The target is a bacterial HD domain-containing protein.

Target sequence: MITKKLIQAIKEQYALNWYGIHGIRHWGRVYANGLRLAEGTGAKVSVVKMFSIFHDSRRLNDGSDEAHGPRGAKLAEEFRGKYFELPDDEFELLIIACNQHTVLQIHTDITIQTCFDADRLDLARVGTMPDPRYLCTDLAKNSDIIAWANERSLSDYSPAIVTLWNQ

Starting binder: VNPIEILWSDDVDDDDPVFNFMEFILVYVDEIKRGGVEEDDLEEYVEEFLEKNGDEHIARSLYESLSDDEKEFAIEVLKYFVYN

Backbone model:
Amino acid sequence: MITKKLIQAIKEQYALNWYGIHGIRHWGRVYANGLRLAEGTGAKVSVVKMFSIFHDSRRLNDGSDEAHGPRGAKLAEEFRGKYFELPDDEFELLIIACNQHTVLQIHTDITIQTCFDADRLDLARVGTMPDPRYLCTDLAKNSDIIAWANERSLSDYSPAIVTLWNQ
Amino acid sequence: VNPIEILWSDDVDDDDPVFNFMEFILVYVDEIKRGGVEEDDLEEYVEEFLEKNGDEHIARSLYESLSDDEKEFAIEVLKYFVYN
């Protein structure tokens, strides 16, 4: 579960603007995209949720920042057992998803695929429209899903869950 | 007491059924707002919204697992997001 204590701990070490292009509103949209996708893909919801708040949590800049995936995974390793719990199999999926979300285009695991797609559906915020050829799941390739995600990404929409996280 | 402060307190159990439902239904707050329903009709509208999305919808399954009191509290929290 994503608790107030967990969000506060991530915020205290987050290096960039909390409300910047890679910050809490982006994480909220990745969370919302991921939950919507998981309903159809059967992805492990707990992994999708944790991916949303860790995947960019160790960014040092808004550019390429080639190693931010591994740094985000390392933060999840450091926080596990203190701020959240996951079974070992789910934790392994989380670490793979965080480590690989910037370098792997394709993965065979449906939970990791769902994580990648949740993030890639928010690309419009940086001026890049999601391309179905680079999405993993059939559900994410659906034009209605892409349009729904693009509307939110382009307007910098703050999902309702972010209000809870910022309590 | 603000329903959000109750729901999002550090004392909430990891498996709180209302919180689990809220995590999913809040994905659709904008769609619910677009329904234009009056506050007194929100619970009925939410039940219809969940029915239209089919049995495979995680939010519907979670809602159906809630007790009557839990449903009542969940709707009070949702009113906060929809009408504010």
């Amino acid at each position: 579960m994503i608790t107030k204590k967990l969000i506060q701990a991530i915020k205290e070490q987050y290096a960039l603007n909390w409300y910047g292009i890679h910050g809490i509103r982006h994480w909220g949209r990745v969370y919302a995209n991921g939950l919507r996708l998981a309903e159809g893909t059967g992805a492990k919801v707990s992994v999708v949720k944790m991916f949303s708040i860790f995947h960019d949590s160790r960014r040092l800049n808004d550019g390429s920042d080639e190693a931010h995936g591994p740094r985000g995974a390392k933060l999840a390793e450091e926080f596990r057992g203190k701020y959240f719990e996951l079974p070992d199999d789910e934790f392994e999926l989380l670490i793979i998803a965080c480590n690989q979300h910037t370098v792997l285009q394709i993965h065979t695991d449906i939970t990791i695929q769902t994580c990648f797609d949740a993030d890639r559906l928010d690309l419009a915020r940086v001026g890049t429209m999601p391309d179905p050829r680079y999405l993993c799941t059939d559900l994410a390739k659906n034009s209605d899903i892409i349009a729904w995600a693009n509307e939110r990404s382009l307007s910098d929409y703050s999902p309702a869950i972010v209000t809870l996280w910022n309590q | 007491v603000n329903p959000i402060e109750i729901l999002w307190s550090d004392d909430v159990d990891d498996d709180d059924p209302v919180f689990n439902f809220m995590e999913f239904i809040l994905v659709y707050v904008d769609e619910i707002k677009r329904g234009g329903v009056e506050e007194d009709d929100l619970e009925e509208y939410v039940e219809e919204f969940l029915e239209k999305n089919g049995d495979e919808h995680i939010a519907r399954s979670l809602y159906e697992s809630l007790s009557d009191d839990e449903k009542e509290f969940a709707i009070e929290v949702l009113k906060y997001f929809v009408y504010n």

Everything said here about structures and binding comes from computational prediction, not measurement.

The first candidate is V27P. Val27, in the binder's second helix, nestles against the target's Ala32, Leu35 and Trp148, and its backbone hydrogen-bonds to Arg152. The variant is predicted to engage the target far less strongly than the starting design, which remains the incumbent. No reliable bound arrangement emerges. Proline lacks a backbone NH and probably distorts a helix that carries much of the interface.

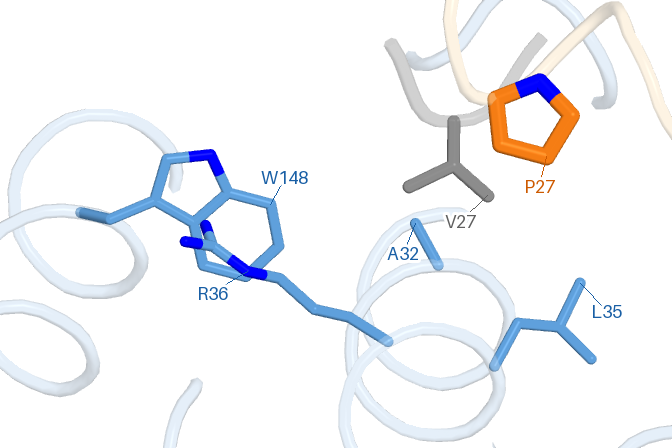
V27P with target Ala32, Leu35, Arg36 and Trp148, showing the old side chain in gray, the new one in orange and the target's residues in blue. Dashes in these pictures mark polar contacts in a single prediction; the text follows the consensus of the predictions, so the two can differ.

Next comes E56L, at a binder loop glutamate that only grazes the target's Glu39. With this swap, predicted affinity is gained, and the candidate becomes the incumbent. Leu56 lies against target Arg36 and Glu39, and binder Asp30 picks up a salt bridge to Arg152, although two binder side chains lose hydrogen bonds to Glu39. Leucine likely helps by covering the nonpolar stems of Arg36 and Glu39 while removing a negative charge near the latter.

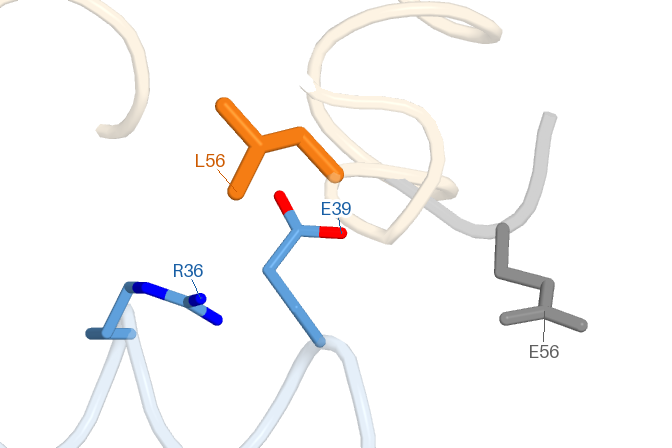
E56L with target Arg36 and Glu39, the old binder laid onto the new pose.

L56Q exchanges that leucine, resting on target Arg36 and Glu39, for glutamine. The substitution reduces predicted affinity, so leucine stays. Gln56 merely brushes Glu39, much as glutamate did, though binder Tyr28 regains its hydrogen bond to Glu39. Since glutamine is uncharged, leucine's advantage appears to involve nonpolar packing and not just charge removal.

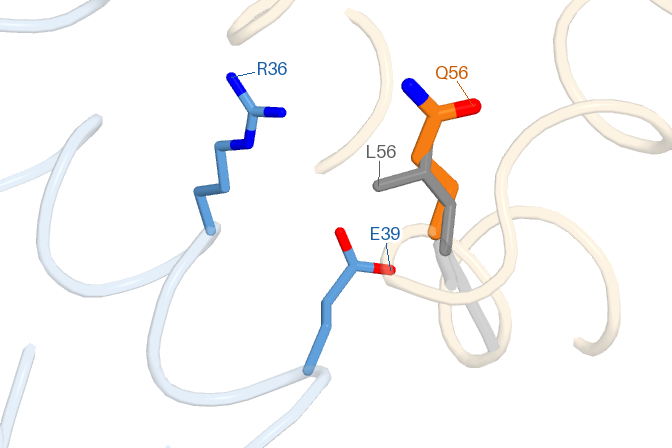
L56Q with target Arg36 and Glu39.

E23R and F81I arrive together. Glu23, in the binder's second helix, hydrogen-bonds to target Tyr31 and forms a salt bridge with Lys49. Phe81, in its fifth helix, covers target Ala160, Thr163 and Leu164. The computed outcome is a large loss of binding. Arg23 touches Met1 but brings positive charge close to Lys49, while Ile81 hardly reaches Ala160. Repulsion and lost packing could both contribute.

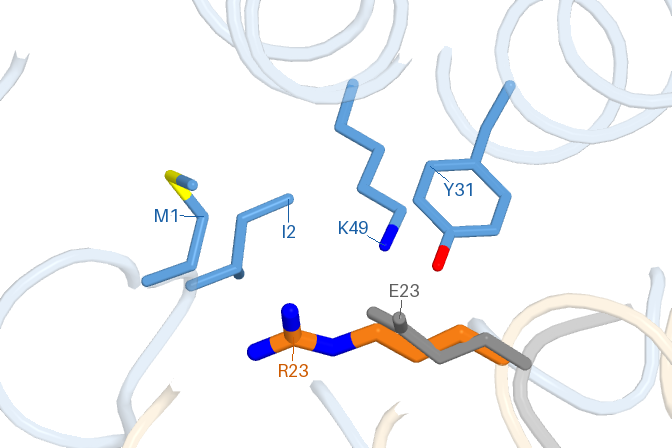
E23R with target Met1, Ile2, Tyr31 and Lys49.

Another candidate pairs W8Y with H57V. The binder's loop residue Trp8 contacts target Ile2, Lys4, Leu164, Trp165 and Gln167, and hydrogen-bonds to the Leu164 backbone. His57, in the binder's fourth helix, bonds through its backbone to target Glu39. This variant is predicted to engage the target more strongly than the incumbent, and both swaps carry forward.

Tyr8 gives up the bond to Leu164 but keeps most of the packing, adds Thr3, and hydrogen-bonds to the target backbone at Ile2 and Lys4. Val57 retains the backbone bond. The tyrosine's new bonds are a plausible explanation, but neither swap is tested alone.

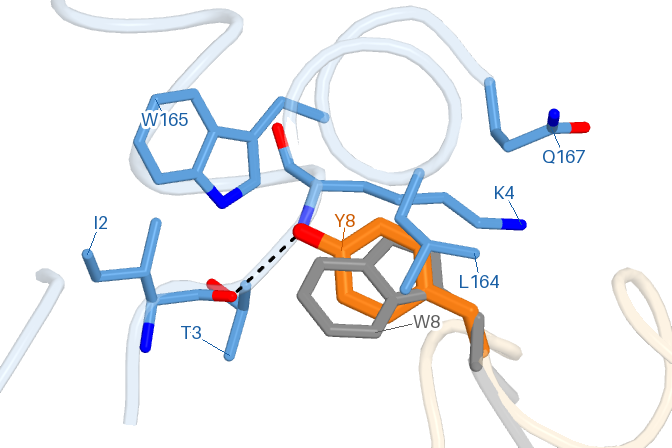
W8Y with target Ile2, Thr3, Lys4, Leu164, Trp165 and Gln167.

N2S alters a binder loop asparagine that has no lasting contact with the target. As a result, modelled affinity is neither appreciably gained nor lost, and the incumbent stands. Ser2 also stays clear of the target, which probably explains the indifference. Binder Tyr8 drops a hydrogen bond to the target's Lys4 backbone at no evident cost.

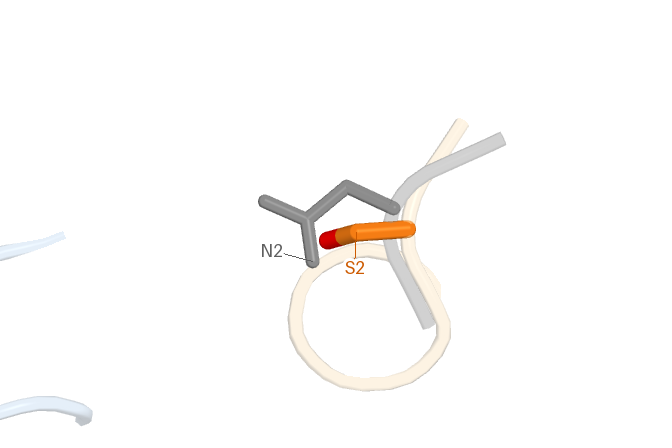
N2S, with no target residue near enough to be drawn.

E23A trims the binder glutamate that pairs with target Tyr31 and Lys49. The substitution reduces predicted affinity and is set aside. Ala23 only skims Tyr31, Leu35 and Lys49, and binder Tyr8 loses some contacts too. Alanine introduces no repulsion, so the result suggests that glutamate's salt bridge and hydrogen bond are valuable in themselves.

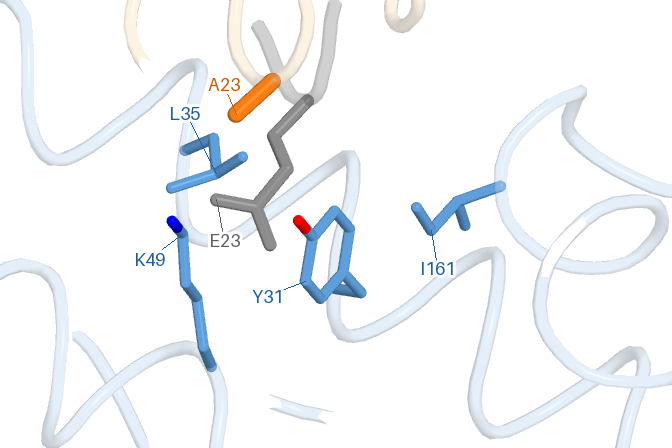
E23A with target Tyr31, Leu35, Lys49 and Ile161.

Y8S and F81L change two binder aromatics: Tyr8, which spans both ends of the target chain, and Phe81, which sits on target Ala160, Thr163 and Leu164. The predicted outcome is a loss of binding. Ser8 keeps only Gln167 and Leu81 only Thr163, while binder Leu26 picks up Ile161. Both replacements cover less surface than the rings did, and either could be responsible.

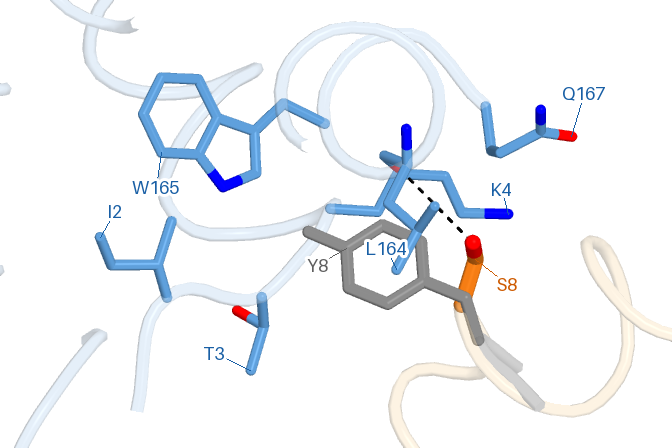
Y8S with target Ile2, Thr3, Lys4, Leu164, Trp165 and Gln167.

The next candidate combines D55N with F81L. Binder Asp55, in a loop, forms a salt bridge with target Arg36, and Phe81 covers its patch around Thr163. The variant is expected to engage the target far less strongly than the incumbent. Neutral Asn55 loses the bridge and just grazes Glu39, Leu81 again holds only Thr163, and binder Tyr8 loosens at Lys4 and Trp165. The lost charge pair may matter, but its effect cannot be separated from that of the lost ring.

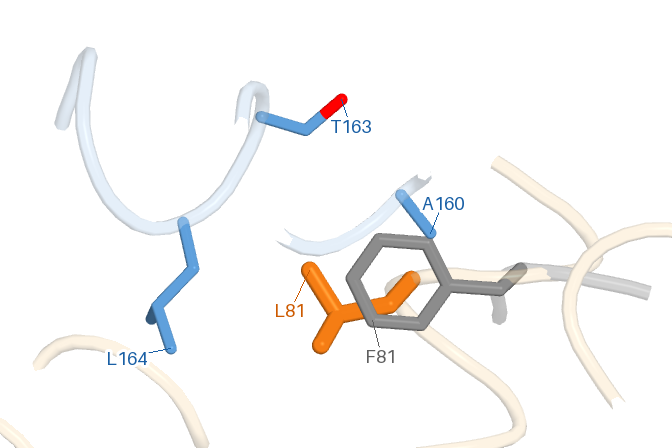
F81L with target Ala160, Thr163 and Leu164.

R34H replaces an arginine in the binder's second helix that forms a salt bridge with target Glu151. With this swap, predicted affinity is lost. His34 makes no lasting contact, and the bridges from binder Asp30 and Asp55 disappear as well. Histidine is probably too short, and too seldom charged, to stand in for arginine.

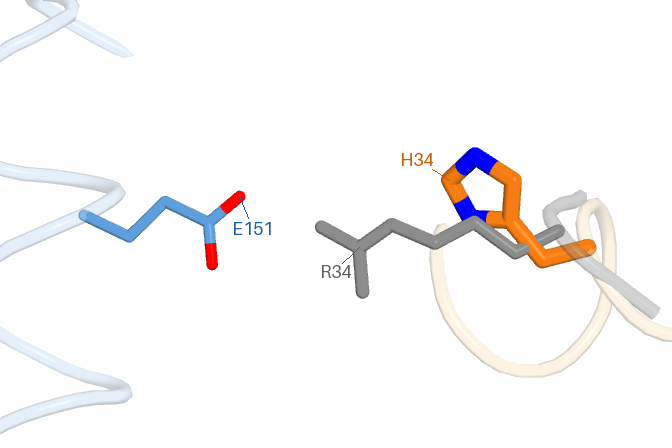
R34H with target Glu151.

F24I targets a ring on the same binder helix that lies across target Leu35, Glu39 and Val45. The substitution sharply reduces computed affinity. Ile24 scarcely reaches Glu39 and lets go of the other two, while binder Tyr8 sheds contacts at the start of the target chain. Being hydrophobic is apparently not enough here: the patch seems to need phenylalanine's reach and broad face.

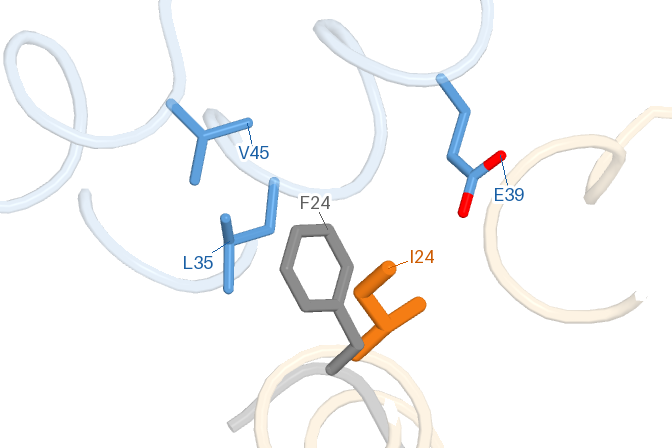
F24I with target Leu35, Glu39 and Val45.

Y8I comes paired with V57K. Binder Tyr8 bonds to the target backbone at Ile2 and Lys4 while packing against both chain ends, and Val57 bonds through its backbone to target Glu39. The modelled outcome is a loss of binding. Ile8 retains only Leu164 and Gln167, and the salt bridges from binder Asp30 and Asp55 vanish. Lys57 keeps the backbone bond but forms no bridge to Glu39. The contacts point toward position 8, without isolating it.

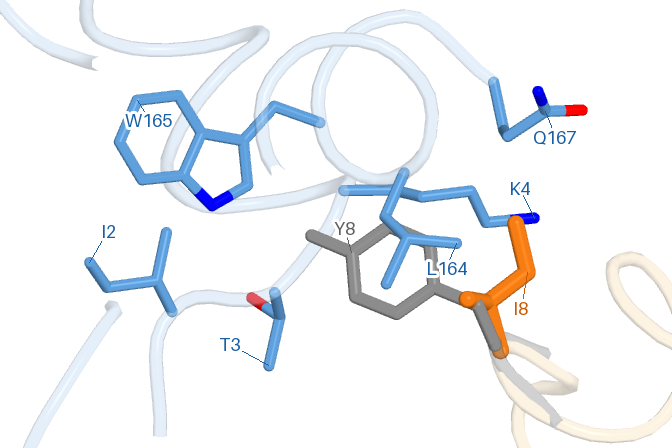
Y8I with target Ile2, Thr3, Lys4, Leu164, Trp165 and Gln167.

F19I changes a phenylalanine in the binder's second helix that leans on target Met1. The variant is predicted to engage the target less strongly than the incumbent. Ile19 still touches Met1, so its own contacts do not explain the drop. Binder Tyr8 loses some hold on Ile2, Thr3 and Lys4, which may indicate an indirect effect.

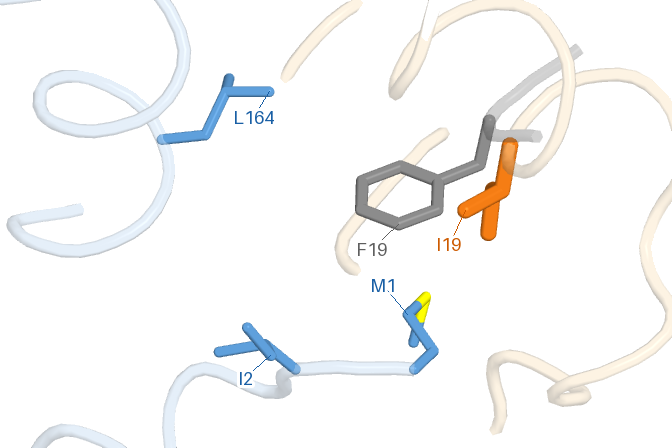
F19I with target Met1, Ile2 and Leu164.

D30E is tried alongside F81I. Asp30, on the binder's second helix, pairs with target Arg152 and rests on Tyr157, while Phe81 covers Ala160, Thr163 and Leu164. As a result of the two swaps, predicted affinity is lost. The longer Glu30 trades the salt bridge for a hydrogen bond to Tyr157, Ile81 has no stable contact, and binder Tyr8 loosens. Keeping the charge does not preserve the pairing here, though either swap could account for the decline.

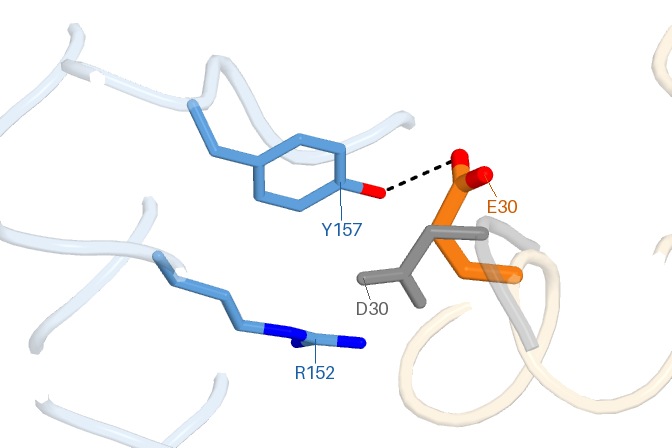
D30E with target Arg152 and Tyr157.

D13L and F81V alter a binder loop aspartate that only brushes target Met1, and the ring lying on Ala160, Thr163 and Leu164. Together the substitutions greatly reduce predicted affinity. Leu13 gets no better hold on Met1, Val81 hardly reaches Ala160, and binder Tyr8 again loses contacts. The missing ring is the likelier cause, but D13L cannot be ruled out.

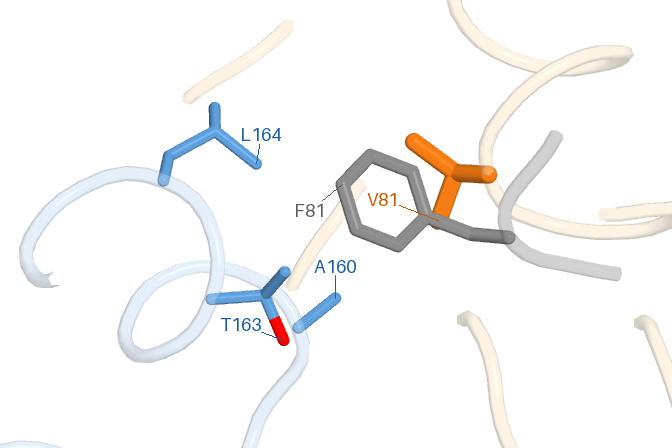
F81V with target Ala160, Thr163 and Leu164.

The best design carries E56L, W8Y and H57V. It has a confidently modelled interface and is predicted to bind far better than the starting design.

Final binder: VNPIEILYSDDVDDDDPVFNFMEFILVYVDEIKRGGVEEDDLEEYVEEFLEKNGDLVIARSLYESLSDDEKEFAIEVLKYFVYN

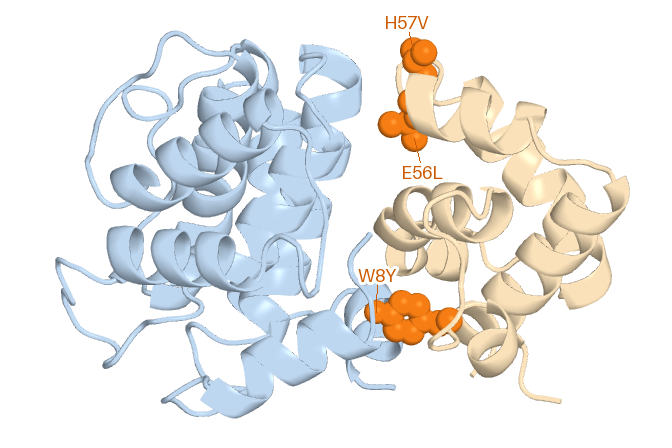
The final complex, with the target pale blue, the binder pale orange and the side chains that differ from the start as orange spheres.

For this target, the predictions favor an unbroken second helix in the binder, with Val27 against the target's Ala32, Leu35 and Trp148, Phe24 over Leu35 and Val45, and Phe19 beside Met1. They also favor matched charges around that nonpolar core. Binder Glu23 facing Lys49 and Arg34 facing Glu151 are supported by single swaps, while Asp30 facing Arg152 and Asp55 facing Arg36 rest on paired ones.

Outside that helix, the preferred binder has a nonpolar leucine at 56 against target Arg36 and Glu39, and backbone hydrogen bonds from positions 57 to 59 to Glu39. It has a tyrosine at 8 to pack against the target's chain ends and bond to its backbone, and a phenylalanine at 81 over Ala160, Thr163 and Leu164. Every candidate that puts a nonaromatic residue at 8 or 81 fares worse, though each carries a second swap. The predictions argue against proline at 27, polar residues at 56, positive charge near target Lys49, and trading the interface's aromatic rings for smaller side chains.